# Designing a minibinder for a MerR family regulator

The target is a MerR HTH family regulatory protein from Flavobacteriaceae.

Target sequence: MSQEELIAVTTFCTSHNIEVTFIRELAAYDLVEIINRDKEEFFCSSHLPEVEKMMRLYYDLEINMEGLNAVHHLLKRIDELQHEVTRLRNRLP

Starting binder: PKSFSLEELANAFGKSPAARQLFALLMFAFYMLEEIVEEEEEDEDDEDVREIIDIAVEIIEELKKYL

Predicted structure:
């Protein structure tokens, strides 16, 4: 499973009725990887759930890009801590 | 993790009630989990640890409603 399907940025933005600049801003914060191919912009379909989450947080909750970056890093840290807590829990009777 | 003040981090979430609730849940989950990991090493009552873990799980389930 090394080959990933790509989603065109313009197609994603058109179907969600948002500006392409949103995706480019995410990329500027390293929250999404844009792949340039044949003068078009794409992102990997495996990242779609994360992009959709950030879109909801940005447009529905009005969280700015620095806030999205914070959510991203906090959620990653929380996930890591949850795994460690699970390991500790498994040591208990 | 950046060394932001709590105020600076909160400001990145803006003022909408939903965004502020998400921020509070994220911070509670983060601090509670961090505390659990730090306190596991010694002399902690297993029942107290279990209770704190249960609370953290509930907070994480609540924050998932925003994601």
């Amino acid at each position: 499973m090394s080959q990933e399907e790509l989603i065109a940025v313009t197609t994603f933005c058109t179907s969600h009725n948002i500006e392409v600049t949103f995706i480019r801003e995410l990329a500027a914060y390293d929250l999404v990887e844009i792949i340039n191919r044949d003068k078009e912009e794409f992102f990997c379909s495996s990242h779609l759930p994360e992009v959709e989450k950030m879109m909801r947080l940005y447009y529905d909750l009005e969280i700015n890009m620095e806030g999205l970056n914070a959510v991203h890093h906090l959620l990653k840290r929380i996930d890591e801590l949850q795994h460690e807590v699970t390991r500790l829990r498994n040591r208990l009777p | 993790p950046k060394s932001f003040s709590l105020e600076e981090l909160a400001n990145a979430f803006g003022k909408s009630p939903a965004a502020r609730q998400l921020f509070a849940l994220l911070m509670f989950a983060f601090y509670m989990l961090e505390e659990i990991v730090e306190e596991e090493e010694e002399d902690e009552d297993d029942e107290d640890v279990r209770e704190i873990i249960d609370i953290a799980v509930e907070i994480i389930e609540e924050l998932k409603k925003y994601l």

All structures and binding outcomes here come from computer prediction, not from measurement.

## Along the target's long helix

The first mutant swaps L to F at position 26 and I to L at position 60. The binder's L26 rests on the target's V71, L74 and L75, and its I60 meets Q82. Do these swaps strengthen predicted binding? No, it gets much weaker, and the binder cannot be placed reliably. An aromatic ring may crowd the space that leucine fills, though either swap could be responsible.

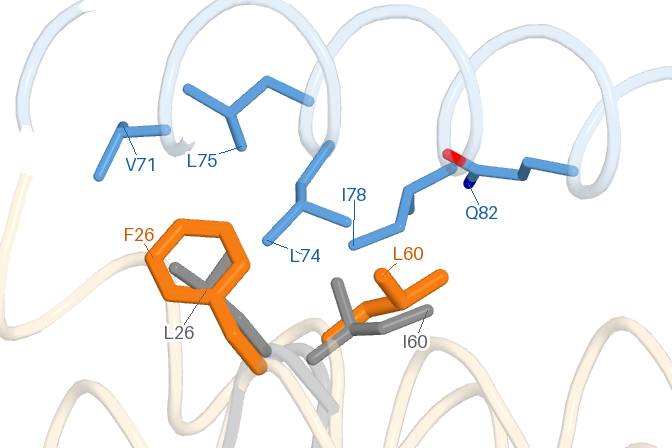
L to F at position 26 and I to L at position 60 beside V71, L74, L75, I78 and Q82, with old side chains gray, new ones orange and target residues blue. Only one of the repeated predictions is pictured each time, with dashes for its possible hydrogen bonds; the text follows the consensus of the predictions, so the two can differ.

The binder's V37 touches the target's E84, while its E40 lies against L88 and forms a salt bridge with R91. Could V to I at position 37 and E to M at position 40 give a tighter hold? No, the predicted hold is looser. I37 reaches the target's L81, E84, V85 and L88, and M40 meets L88 and R89. Methionine cannot form a salt bridge, a loss that may outweigh the extra packing.

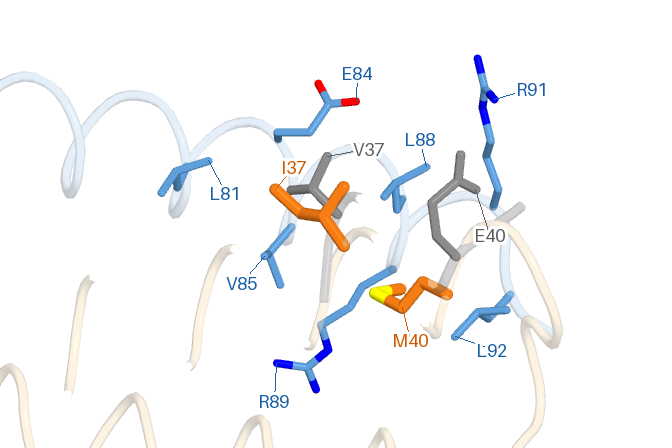
V to I at position 37 and E to M at position 40, with the target's L81, E84, V85, L88, R89 and R91.

Next come I to L at position 53, which touches the target's V85 and R89, and I to V at position 60, against Q82. Would this mutant bind less well than the working design, still our starting sequence? Yes, much less well, the prediction says. Both new residues keep the old partners, although the binder's M27 leaves the target's L74. The contacts do little to explain so large a drop.

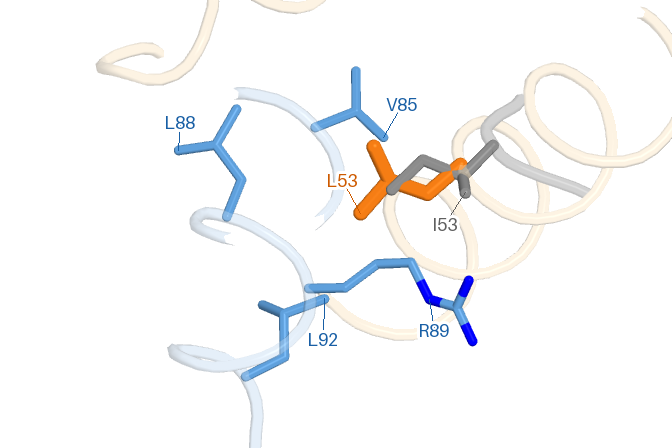
I to L at position 53, with the target's V85, L88, R89 and L92.

The binder's L9 grazes the target's A70, and its F30 spreads across L74, R77, I78 and L81. If we swapped L to A at position 9 and F to R at position 30, would the binder lose grip? Yes, its computed grip loosens. A9 makes no lasting contact, and R30 keeps only the target's L74 and R77. Placing a positive charge beside R77 while giving up I78 and L81 is a plausible cause.

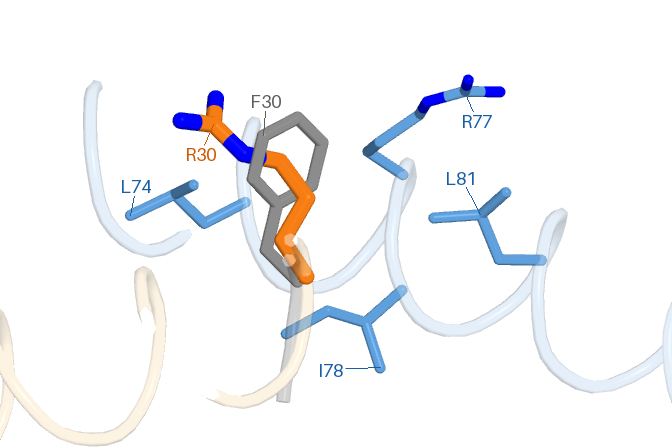
F to R at position 30, with the target's L74, R77, I78 and L81.

Consider A to D at position 19, which sits against the target's I63, together with V to P at position 37, against E84. Does this pair strengthen binding? No, predicted binding falls sharply, and no trustworthy complex emerges. Both swaps carry a risk: aspartate brings charge to a greasy contact, and proline interrupts the backbone hydrogen bonding of a helix.

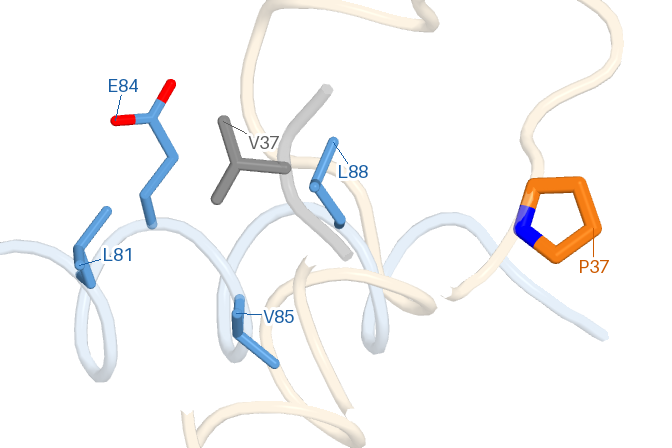
V to P at position 37, laid onto the earlier design's pose, with the target's L81, E84, V85 and L88.

The binder's D46 touches the target's L92. Its last residue, L67, nestles among the target's K53, L57 and L75 and makes a backbone hydrogen bond to R56. Could D to N at position 46 and L to F at position 67 tighten the hold? No, the modelled hold is far looser, and the binder's position becomes uncertain. The ring may fit leucine's niche poorly, or the lost charge may matter.

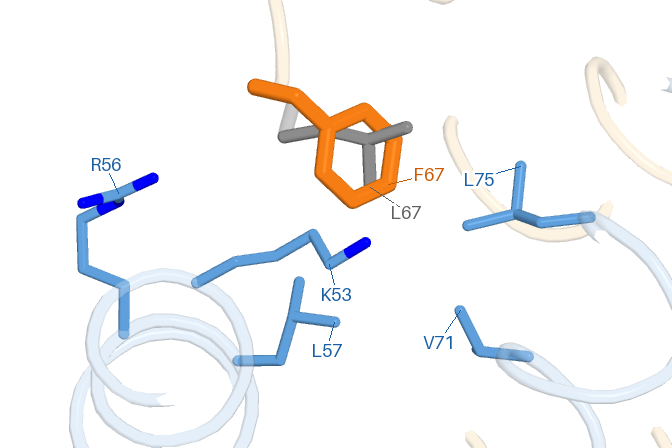
L to F at position 67, with the target's K53, R56, L57, V71 and L75.

Now take L to F at position 9, at the edge of the target's A70, and F to K at position 30, over L74, R77, I78 and L81. Would this mutant bind less well? Yes, it is predicted to. F9 finds no regular partner, and K30 retains only R77, though the binder's E34 gains a salt bridge to that arginine. Like arginine before it, lysine seems a poor match for a greasy patch bordered by positive charge.

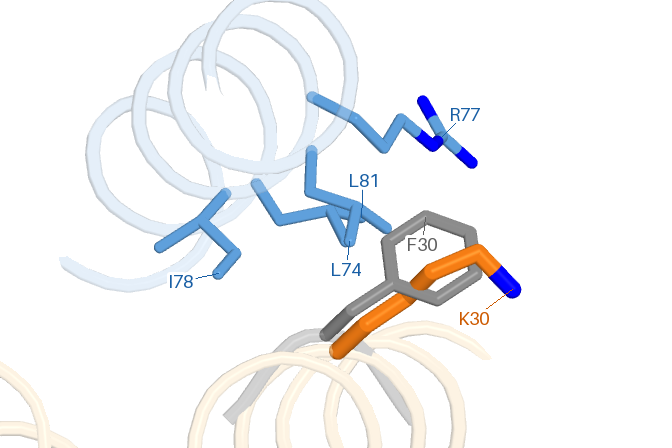
F to K at position 30, with the target's L74, R77, I78 and L81.

The binder's G14 lies in a loop with no lasting target contact, and its M27 touches the target's L74. If we made G to A at position 14 and M to L at position 27, would the grip loosen? No, the predicted grip tightens, and this mutant becomes the working design. Neither new residue holds the target steadily in this model, but the binder's F13 gains G67 and its I60 gains I78. The benefit may be indirect, with alanine stiffening the loop or leucine settling the helix.

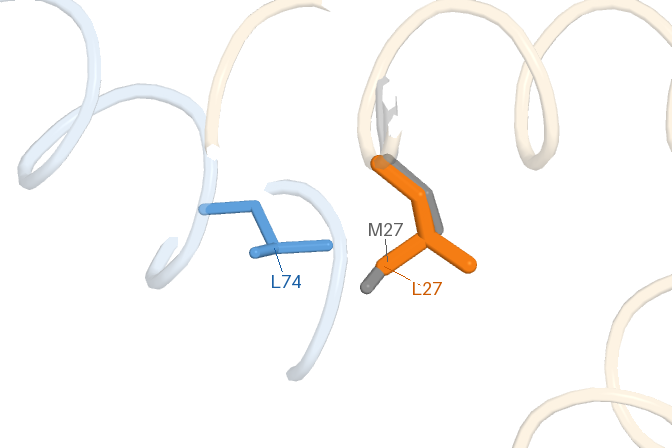
M to L at position 27, with the target's L74.

With those swaps in place, try L to M at position 33 and R to K at position 50. The binder's L33 touches the target's I78, L81, Q82 and V85, and its R50 hydrogen-bonds to the backbone of P93. Does predicted binding strengthen? No, it weakens greatly. K50 keeps the hydrogen bond and touches L92 and P93, but M33 loses I78, and the binder's V37 leaves E84. Flexible methionine may fill this site less well than branched leucine.

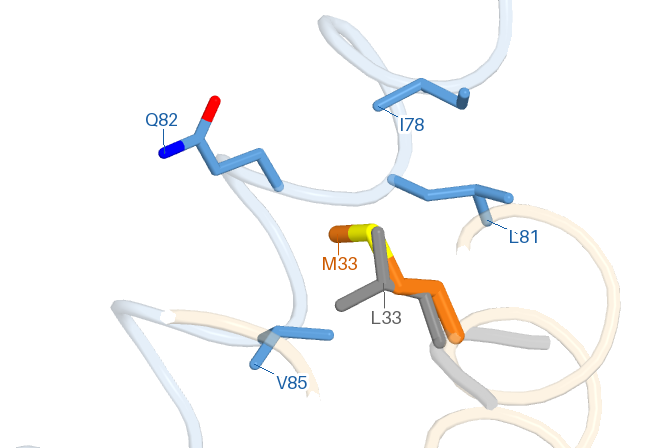
L to M at position 33, with the target's I78, L81, Q82 and V85.

## Around the target's loop

The binder's L22 brushes the target's L57, L61 and I63, and its L26 covers V71, L74 and L75. Could L to Y at position 22 and L to V at position 26 give a tighter hold? No, the computed hold is much looser, with no dependable docking. Tyrosine may be too bulky and valine too short. Both a larger and a smaller residue at 26 have now fared badly, hinting at a close fit, though neither came alone.

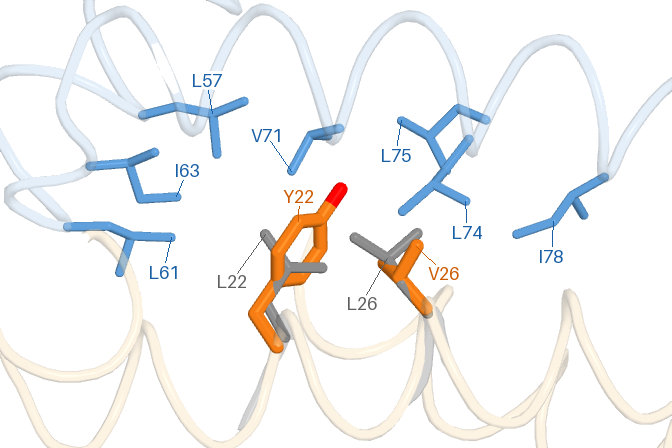
L to Y at position 22 and L to V at position 26, with the target's L57, L61, I63, V71, L74, L75 and I78.

The next mutant has A to E at position 19, against the target's I63, and E to Q at position 34, in light contact with R77 and L81. Would it bind less well than the working design? Yes, far less well by prediction, and its placement is unresolved. Glutamate may be too large and polar beside I63, while glutamine gives up a charge near R77.

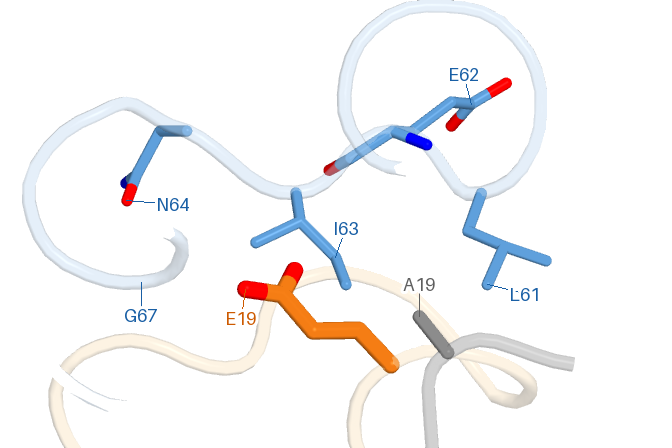
A to E at position 19, with the target's L61, E62, I63, N64 and G67.

The binder's K15 lies against the target's E62, and its Y66 skims L57 and L61. With K to H at position 15 and Y to W at position 66, would it lose grip? Yes, the predicted grip loosens greatly, and the model settles on no convincing arrangement. Mostly neutral histidine may complement E62 less well than lysine, or tryptophan may lack room.

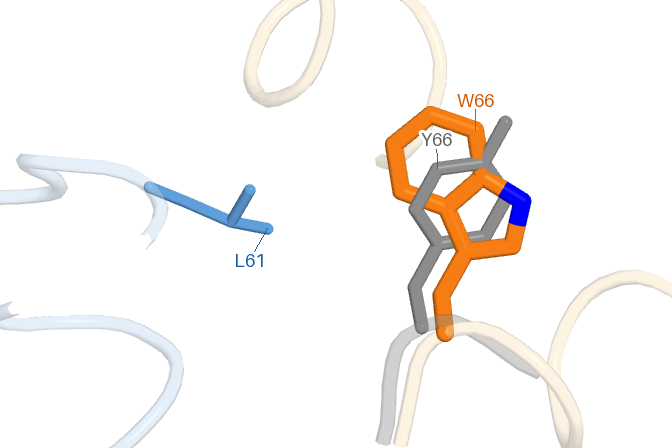
Y to W at position 66, with the target's L61.

What about A to V at position 19, against the target's I63, with D to E at position 46, against L92 and P93? Does binding strengthen? No, it is expected to be much weaker, again without a reliable complex. Valine is uncharged, so if position 19 explains this result and those with aspartate and glutamate, size is the likely common cause. Each had a companion swap, so that remains an inference.

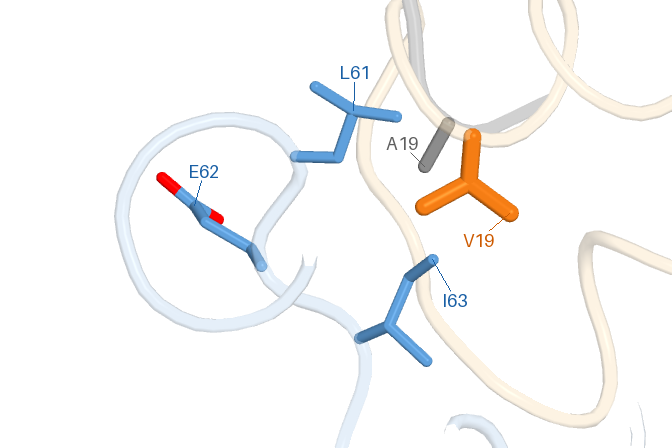
A to V at position 19, with the target's L61, E62 and I63.

## The helical face and its edges

The binder's F30 covers the target's L74, R77, I78 and L81, and its L67 sits among K53, L57 and L75, with a backbone bond to R56. Could F to L at position 30 and L to K at position 67 tighten the hold? No, the predicted hold is far looser. L30 gives up only L81, whereas K67 trades all its old contacts for a salt bridge with the target's D79. Losing that terminal anchor looks like the greater cost.

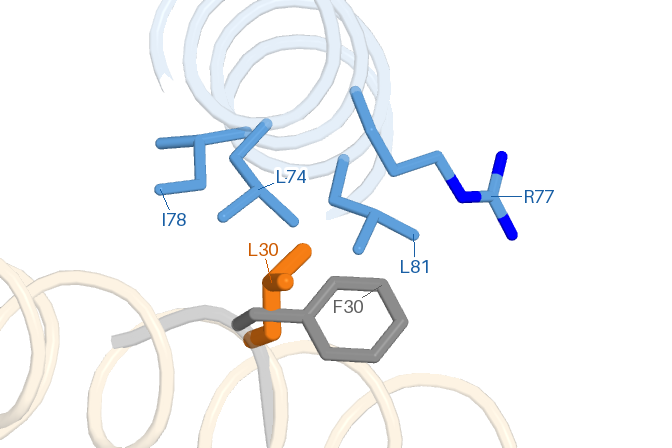
F to L at position 30, with the target's L74, R77, I78 and L81.

Another mutant pairs F to V at position 30, on that same patch, with V to E at position 57, which has no regular target partner. Would it bind less well? No, it is predicted to bind better, and it becomes the working design. V30 keeps the target's R77 and I78, and the binder's A29 gains I78. Salt bridges form from E57 to the target's R89 and from E34 to R77. These may repay the loss of the ring, though we cannot credit either swap alone.

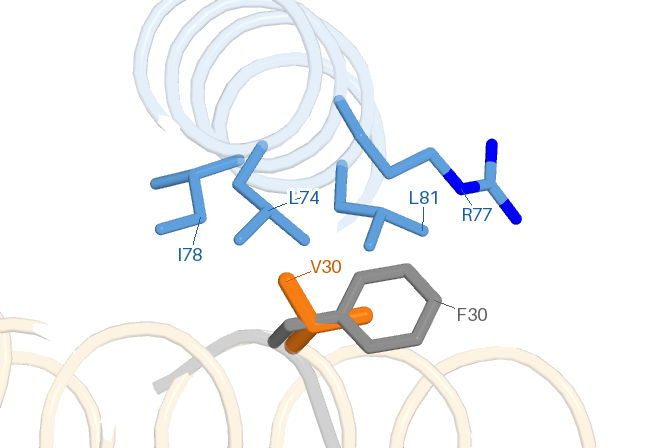
F to V at position 30, with the target's L74, R77, I78 and L81.

In this new background, the binder's F13 touches the target's I63, G67, A70 and V71, and its V37 touches E84. If we swapped F to G at position 13 and V to I at position 37, would the grip loosen? No, the computed grip stays about the same, so the working design stands. G13 only grazes the target's loop, but I37 adds V85, the binder's F4 and F23 reach L74 and I63, and its A12 forms a backbone hydrogen bond with G67. These gains may offset the missing ring.

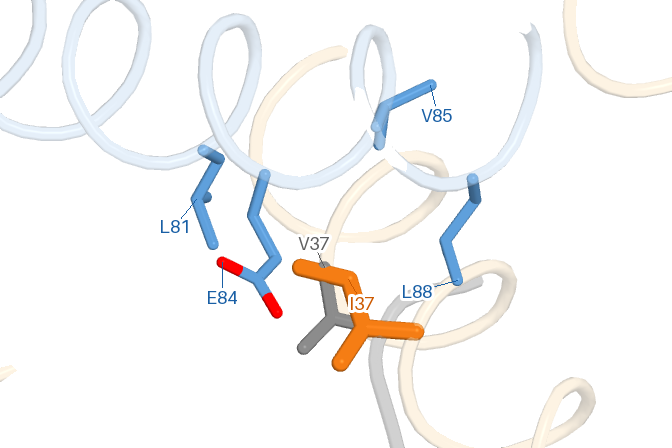
V to I at position 37, with the target's L81, E84, V85 and L88.

The binder's A12 lightly touches the target's E62, I63, N64, E66 and G67, and its V49 just reaches L92. Do A to R at position 12 and V to I at position 49 strengthen binding? No, predicted binding is about the same, and neither swap is kept. R12 makes a backbone hydrogen bond with the target's N64, while I49 stays peripheral. The binder's F13 gains N64 and E66 but loses I63 and V71, so gains and losses may cancel.

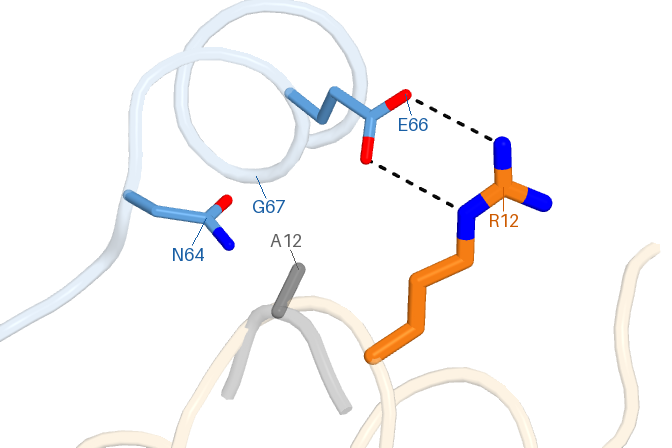
A to R at position 12, with the target's N64, E66 and G67.

The binder's E40 rests on the target's L88, and its I60 on I78 and Q82. Could E to D at position 40 and I to P at position 60 give a tighter hold? No, the modelled hold is much looser. The shorter D40 loses touch with the target, and P60 merely brushes Q82. Proline probably disturbs its helix, although mutants carrying leucine or valine here also fared badly, so isoleucine's shape may matter too.

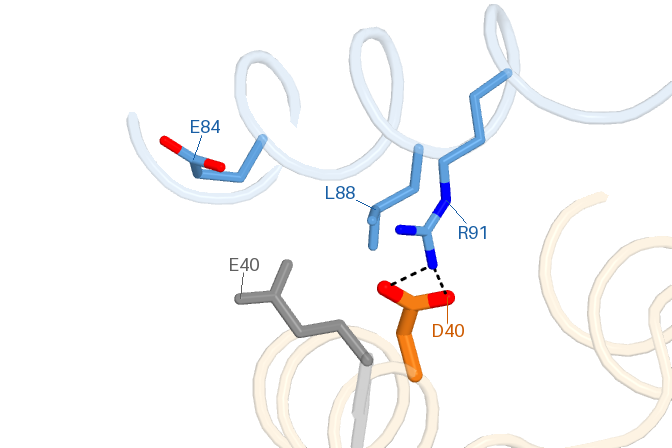
E to D at position 40, with the target's E84, L88 and R91.

## The whole interface

The best design carries G to A at position 14, M to L at position 27, F to V at position 30 and V to E at position 57. It is predicted to bind far better than the start, through a confidently modelled interface in which L27 does touch the target's L74.

Final binder: PKSFSLEELANAFAKSPAARQLFALLLFAVYMLEEIVEEEEEDEDDEDVREIIDIAEEIIEELKKYL

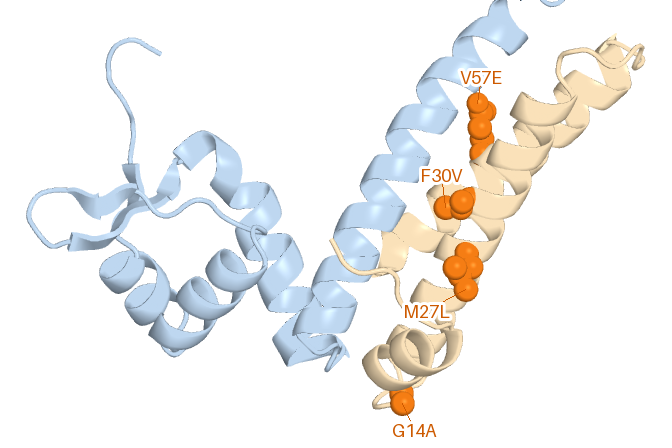
The final complex, with the target pale blue, the binder pale orange and side chains that differ from the start as orange spheres.

What does this target want from a binder? Since swaps came in pairs, each positional preference is tentative. The predictions favor aliphatic side chains along the target's long helix: leucine at binder position 26 for V71, L74 and L75, leucine at 33 for I78, L81 and V85, and isoleucine at 53 and 60 for V85 and I78. Valine can suffice at 30. They also favor a small alanine at 19 against the target's I63, and leucine at 67 against L57 and L75.

Around this core, the predictions favor acids facing the target's arginines, with the binder's E34 meeting R77 and its D54 and E57 meeting R89. Binder positions 12, 13 and 49 appear more forgiving. The swaps to avoid are those that enlarge position 19, resize 26, put positive charge at 30, replace the terminal leucine with a ring or a charge, or introduce proline into a contacting helix.